Designing a minibinder against an anti-sigma factor antagonist

A leucine near the end of a short helix marks this site on an anti-sigma factor antagonist from the Terrabacteria group, and the starting 91-residue minibinder brings its third and fourth helices together around it. Nearby lie a pair of threonines, a nonpolar patch and some basic side chains. All structures and binding effects described here are computed, and none are measured.

Target sequence: MTAATTRRERDADRPGSATAATGDRTMEIVIEPQNDGTAVVSLDGRLDFVTAGAVRQRIVETIKDGHEKLVVDLVSVPFIDSSGLGALIGGLKAARSAGGDLRIARVPEQTKVVLALTTLDRVFTAYPSVDDAMTGYAS

Starting binder sequence: MTQKEAAERVAEVLKKYGLDLDVDDIETEGEDPEFFFEDIFDFIVDNTNDIEALKAANSILLDFAMGLPDEMDTMFLKLQLKAVRAVRANQ

Folding the sequences together gives this model.
Amino acid sequence: MTAATTRRERDADRPGSATAATGDRTMEIVIEPQNDGTAVVSLDGRLDFVTAGAVRQRIVETIKDGHEKLVVDLVSVPFIDSSGLGALIGGLKAARSAGGDLRIARVPEQTKVVLALTTLDRVFTAYPSVDDAMTGYAS
Amino acid sequence: MTQKEAAERVAEVLKKYGLDLDVDDIETEGEDPEFFFEDIFDFIVDNTNDIEALKAANSILLDFAMGLPDEMDTMFLKLQLKAVRAVRANQ
Repeated sequence: MTAATTRRERDADRPGSATAATGDRTMEIVIEPQNDGTAVVSLDGRLDFVTAGAVRQRIVETIKDGHEKLVVDLVSVPFIDSSGLGALIGGLKAARSAGGDLRIARVPEQTKVVLALTTLDRVFTAYPSVDDAMTGYAS
Repeated sequence: MTQKEAAERVAEVLKKYGLDLDVDDIETEGEDPEFFFEDIFDFIVDNTNDIEALKAANSILLDFAMGLPDEMDTMFLKLQLKAVRAVRANQ
């Protein structure tokens, strides 16, 4: 069992801390739910064809848990491919269908260039900090 | 928006960059949008090294792609990024 004990451990072990793959650490996913239907999704690792499915799944689960207003923090994501962009678009679609949104924060400069060249910067609202993205939800 | 409507809007915007995309050369009647995207991206990659022309087309194609099923998103993005890299390599 087990589940009750696990739920009382530090935030790193609860919904805000998840490793996408056991034995192959290609992505760490930390979810920090808030009280007002928002959550911060912190990603650490490559967002690519190996990890995109797990990221999309955790985003969808977070939305289903009542946190449809999302901020994805990309500061520790040094690389993103078409599968990774697809996971973010899929997460955005899911969040909007639930009445929320998906914002991105702390986007690395190389990724900003990719977003601009693909015109995805029209679709995603990018913020210089997580706090800025969270304040925008409050407004 | 339909594939044909998207192709027509792309053809119109590309004229501003001196490109003459013939919509009749674009697969717009198929149920699989992959050929539609390939035809447009191949034309752009083959006929220009101006990244702004590709970005102008991408804006229209993204609007069309957002209306497709989620499993089509990765296919579109893969083709788009391939086109971006090809145009940048020619600059």

That leucine is target L117. Every mutation is in the binder and is made on the current lead, which at first is the starting design.

Q80->F replaces a helix 4 glutamine that rests against target T118 and hydrogen-bonds to its backbone. The binder bearing it is predicted to engage the target far less tightly than the current lead does, and the mutant is dropped. F80 touches target L117 and T118 but cannot make the hydrogen bond, and binder L77 loses contact with target I89. The rigid ring may be too bulky to let the helix sit properly.

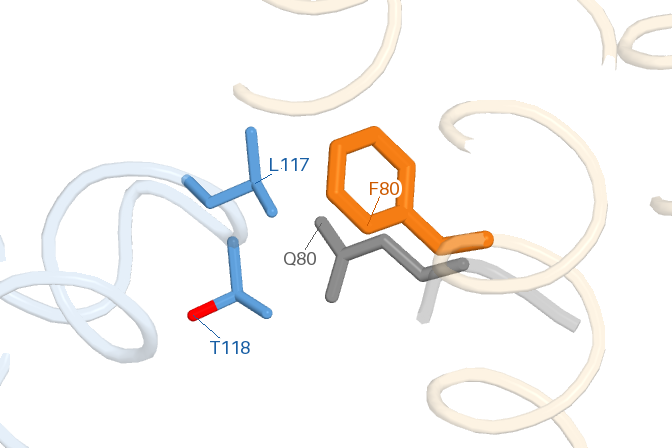
Q80->F beside target L117 and T118, with the old side chain in gray, the new one in orange and target residues in blue. The close-ups each come from a single predicted structure, whose polar contacts are dashed; the description keeps to bonds found in a majority of the models.

D70->Y changes a helix 4 aspartate that forms a salt bridge with target K93. The variant is predicted to keep roughly the same affinity, so the lead is unchanged. Y70 lies against target R56 instead, and binder D73 picks up target I89. The new packing may offset the lost charge pair.

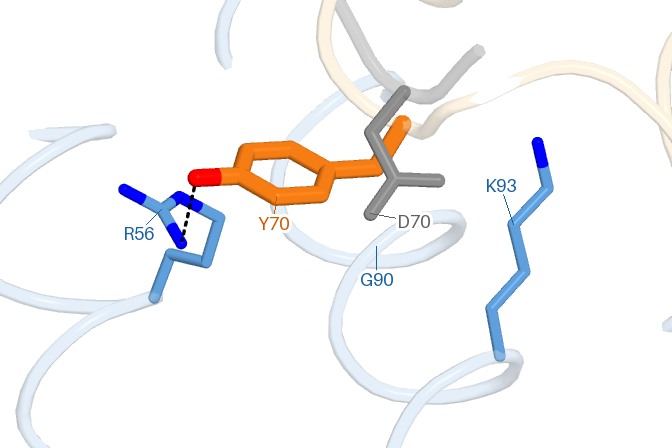
D70->Y with target R56, G90 and K93.

V84->I alters a helix 4 valine that contacts target L117. In predicted binding against the current lead, the advantage goes to the mutant, which becomes the lead. I84 reaches both target L117 and T118, while binder L81 gives up its contact with T118. An extra methylene probably fills the space more snugly while preserving the branched, nonpolar character.

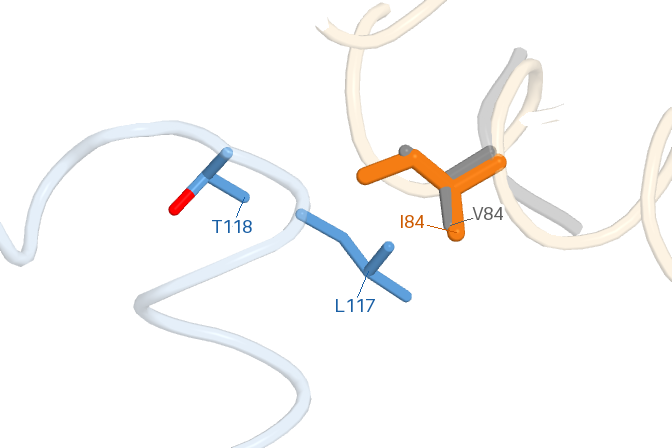
V84->I with target L117 and T118.

N58->S shortens a helix 3 asparagine that hydrogen-bonds to the backbone of target L117. The binder bearing it is modelled to hold the target more tightly than the current lead does, and the mutation is carried forward. S58 only grazes target T119, but other contacts shift. Binder K55 gains target T119, D73 gains target I89, and M66 moves from target K93 to V123, while binder I51 leaves L117. The smaller residue may let the helices settle in a way that is worth more than the hydrogen bond.

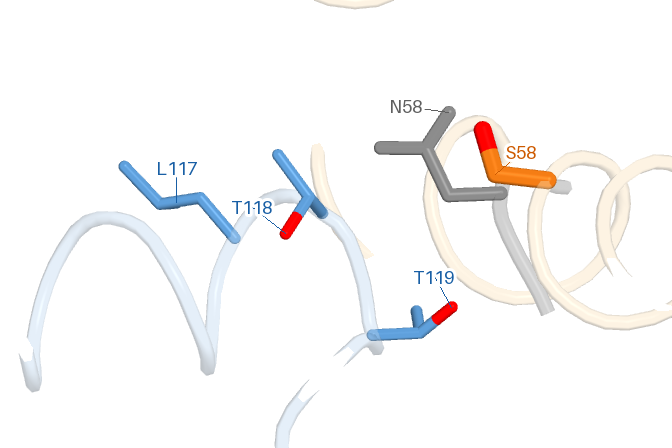
N58->S with target L117, T118 and T119.

F35->Y adds a hydroxyl to a helix 2 residue with no stable contact to the target. Computed affinity stays about level, and the mutation is not kept. Y35 makes no lasting contact either, which probably explains the result, although binder I51 returns to target L117.

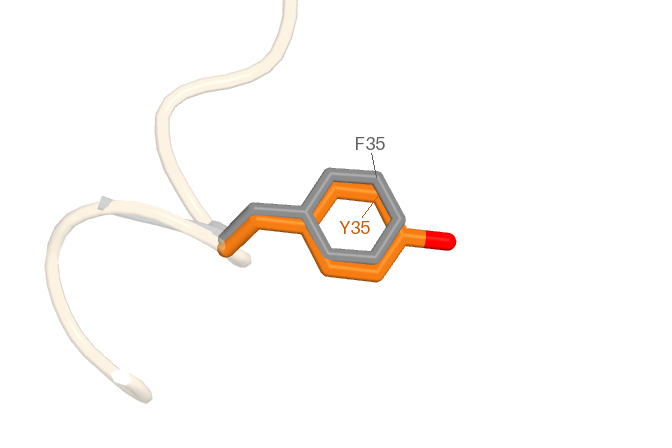
F35->Y, with no target residue near enough to draw.

I60->V trims a helix 3 residue that also has no consistent target contact. Predicted binding is close to a tie, and the current lead stands. V60 likewise stays off the target, so this conservative change seems to matter little to the interface.

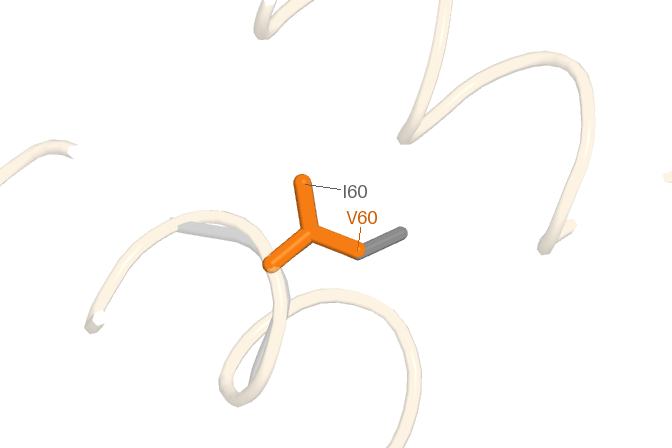
I60->V, with no target residue within drawing range.

L62->K puts a charge in place of a helix 3 leucine that sits on target L120 and V123. This mutant is expected to bind far less tightly than the current lead and is discarded. K62 still touches L120 and hydrogen-bonds to target T119 and the T118 backbone, but it loses V123. Binder S59 also loses its hydrogen bonds to target R122, while M66 regains target K93. A positive charge on a nonpolar patch, close to an arginine, probably costs more than the new bonds repay.

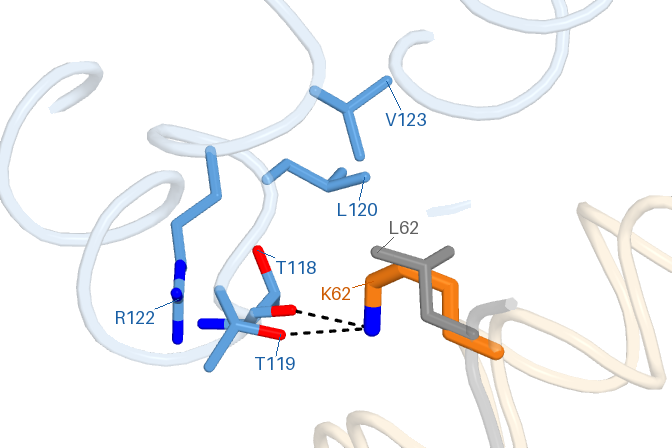
L62->K with target T118, T119, L120, R122 and V123.

L81->M swaps a helix 4 leucine that contacts target S82 and T118 in the current lead. The variant has much the same predicted affinity and is not adopted. M81 holds on to S82 but not T118, and binder I51 touches target L117 again. A flexible nonpolar side chain of similar size appears to serve equally well.

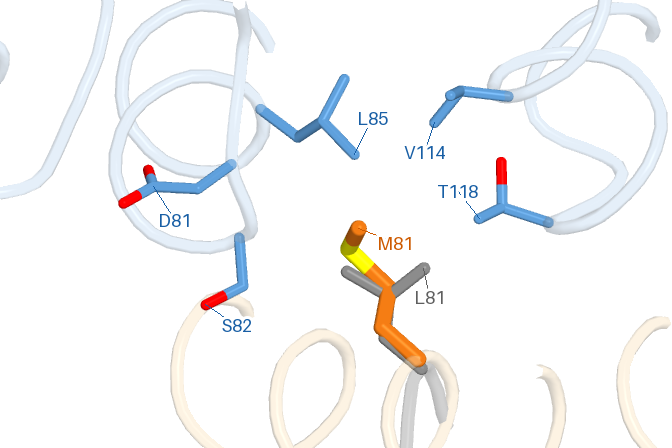
L81->M with target D81, S82, L85, V114 and T118.

L62->Y places an aromatic ring where the leucine meets target L120 and V123. Modelled binding favors the current lead by a wide margin, so the leucine stays. Y62 touches the same residues, and binder M66 shifts from target V123 to K93. These contacts do not explain so large a drop, though a broad ring with a polar tip may fit the patch poorly.

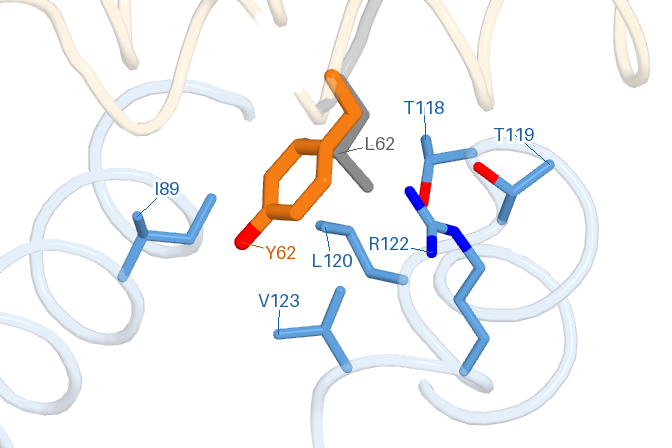
L62->Y with target I89, T118, T119, L120, R122 and V123.

D73->I replaces a helix 4 aspartate that lies against target I89 and forms a salt bridge with target K93. The binder bearing it is predicted to grip the target more tightly than the current lead does, and it takes over as lead. I73 packs against both I89 and K93, and binder M66 trades target V123 for K93. Isoleucine is probably a better neighbor than a carboxylate for I89 and the hydrocarbon stem of the lysine, whose charge can still pair with binder D70.

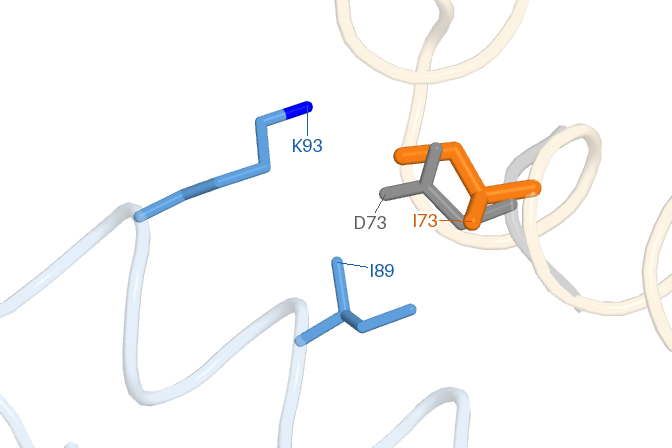
D73->I with target I89 and K93.

Q80->S shrinks the glutamine that packs against target T118 and bonds to its backbone. The variant roughly keeps its computed affinity, and the lead does not change. S80 hardly reaches T118. Binder L77 gains target L120, while K55 loses target T119 and M66 loses target K93. The hydrogen bond thus looks dispensable, which points to bulk as the trouble with phenylalanine here.

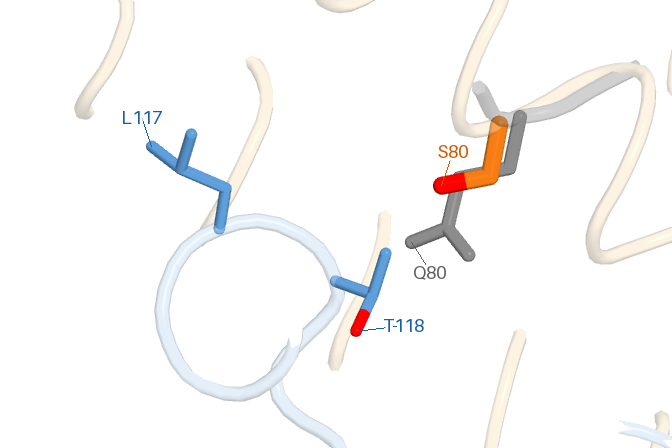
Q80->S with target L117 and T118.

D70->T removes an aspartate that, in the current lead, leans on target R56 and forms salt bridges with both R56 and K93. Predicted binding is about even, and the aspartate is retained. T70 touches R56 and hydrogen-bonds to it. As with tyrosine, a neutral polar residue seems sufficient, perhaps because solvent weakens charge pairs at this edge of the site.

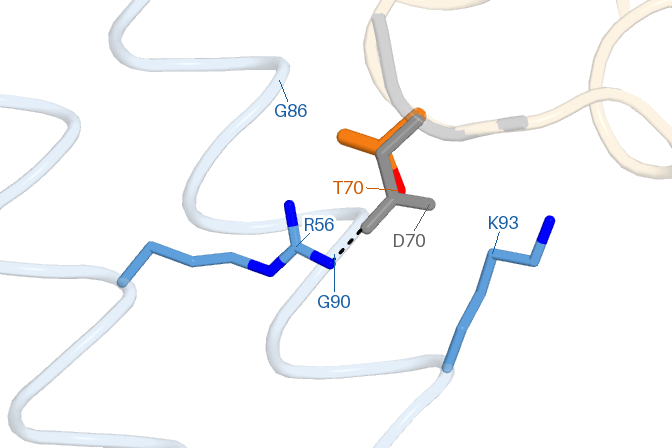
D70->T with target R56, G86, G90 and K93.

L62->I exchanges the leucine on target L120 and V123 for its isomer. The mutant is expected to bind about as tightly as the current lead, which stays in place. I62 keeps L120 and touches target T119 instead of V123. Unlike lysine and tyrosine, it preserves both size and aliphatic character, which is probably what the patch needs.

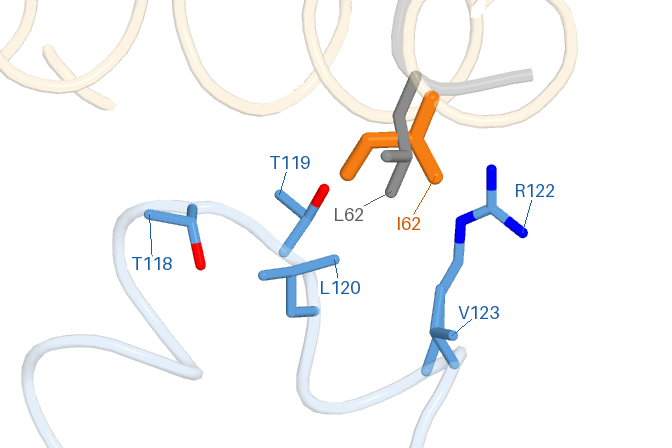
L62->I with target T118, T119, L120, R122 and V123.

Q80->F is now made on the lead carrying N58->S/D73->I/V84->I, where the glutamine still contacts target T118 and bonds to its backbone. The variant suffers a large loss of predicted affinity and is set aside. F80 touches T118 without the hydrogen bond, and binder I84 loses its contact with T118. A similar result in both backgrounds supports the idea that the ring crowds its neighbors.

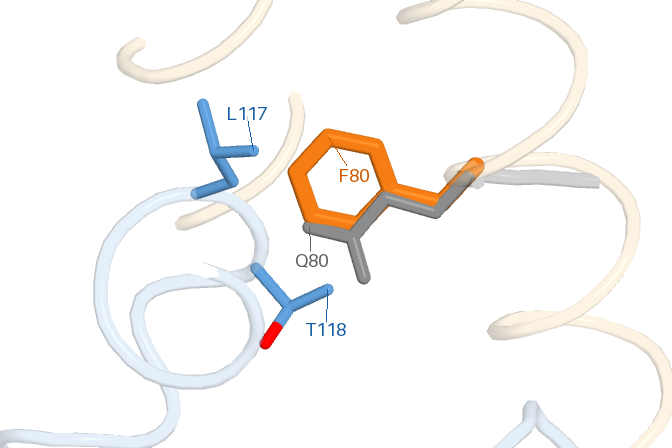
Q80->F with target L117 and T118.

I51->M changes a helix 3 isoleucine that touches target L117 in the current lead. Neither design has a clear advantage in modelled binding, and the isoleucine remains. M51 makes the same contact. That contact comes and goes among the mutants, suggesting a peripheral position with loose demands on shape.

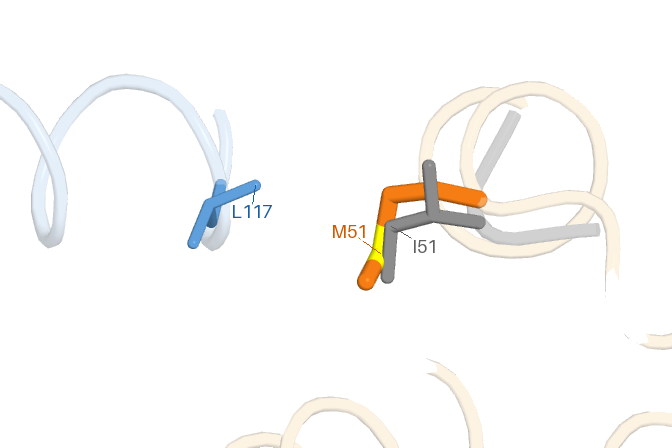
I51->M with target L117.

L62->E introduces an acid in place of the leucine on target L120 and V123. The binder bearing it is predicted to engage the target less tightly than the current lead does, and it is not kept. E62 packs against and hydrogen-bonds to target T119 and forms a salt bridge with target R122, but it abandons L120 and V123. Binder K55 also loses target L117. The salt bridge may explain why the penalty is milder than with lysine, yet it apparently cannot replace the nonpolar packing.

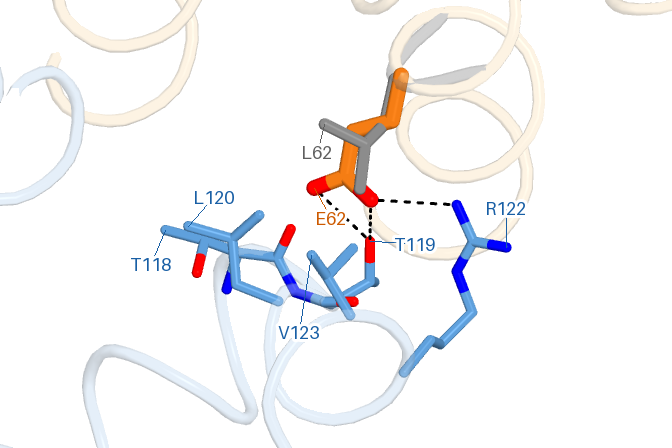
L62->E with target T118, T119, L120, R122 and V123.

The best design overall is N58->S/D73->I/V84->I. It is predicted to bind far better than the starting design, and its interface is modelled with confidence.

Final binder sequence: MTQKEAAERVAEVLKKYGLDLDVDDIETEGEDPEFFFEDIFDFIVDNTNDIEALKAASSILLDFAMGLPDEMITMFLKLQLKAIRAVRANQ

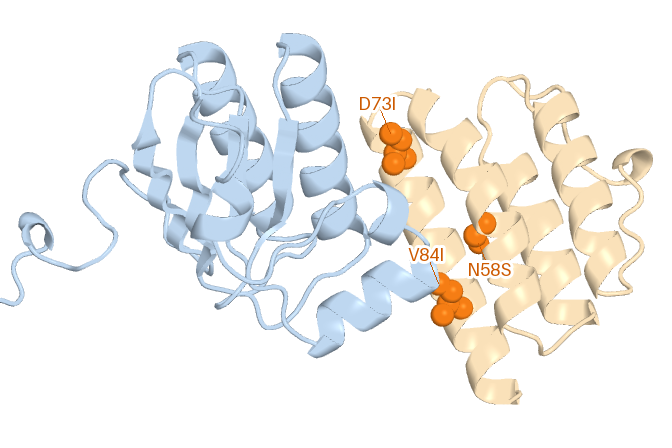
The whole final complex, with the target in pale blue, the binder in pale orange and the side chains that differ from the start as orange spheres.

For this target, the predictions favor medium-sized aliphatic side chains at the core of the interface: leucine or isoleucine at binder position 62 against target L120, isoleucine at 73 against target I89 and K93, and isoleucine at 84 against target L117 and T118. At binder position 58, a small serine is preferred to asparagine. Position 80 accepts glutamine or serine, positions 51 and 81 tolerate methionine, and position 70 takes aspartate, threonine or tyrosine.

In the final model, binder S59 and D63 make polar contacts with target R122, M66 and L68 meet target K93 through their backbones, L77 covers target S82 and L85, and K55 and R88 flank target L117. These residues are never mutated here, so their individual importance is untested. The predictions argue against a charge or a tyrosine at binder position 62, against phenylalanine at 80, and against giving up nonpolar packing merely to add a hydrogen bond or salt bridge.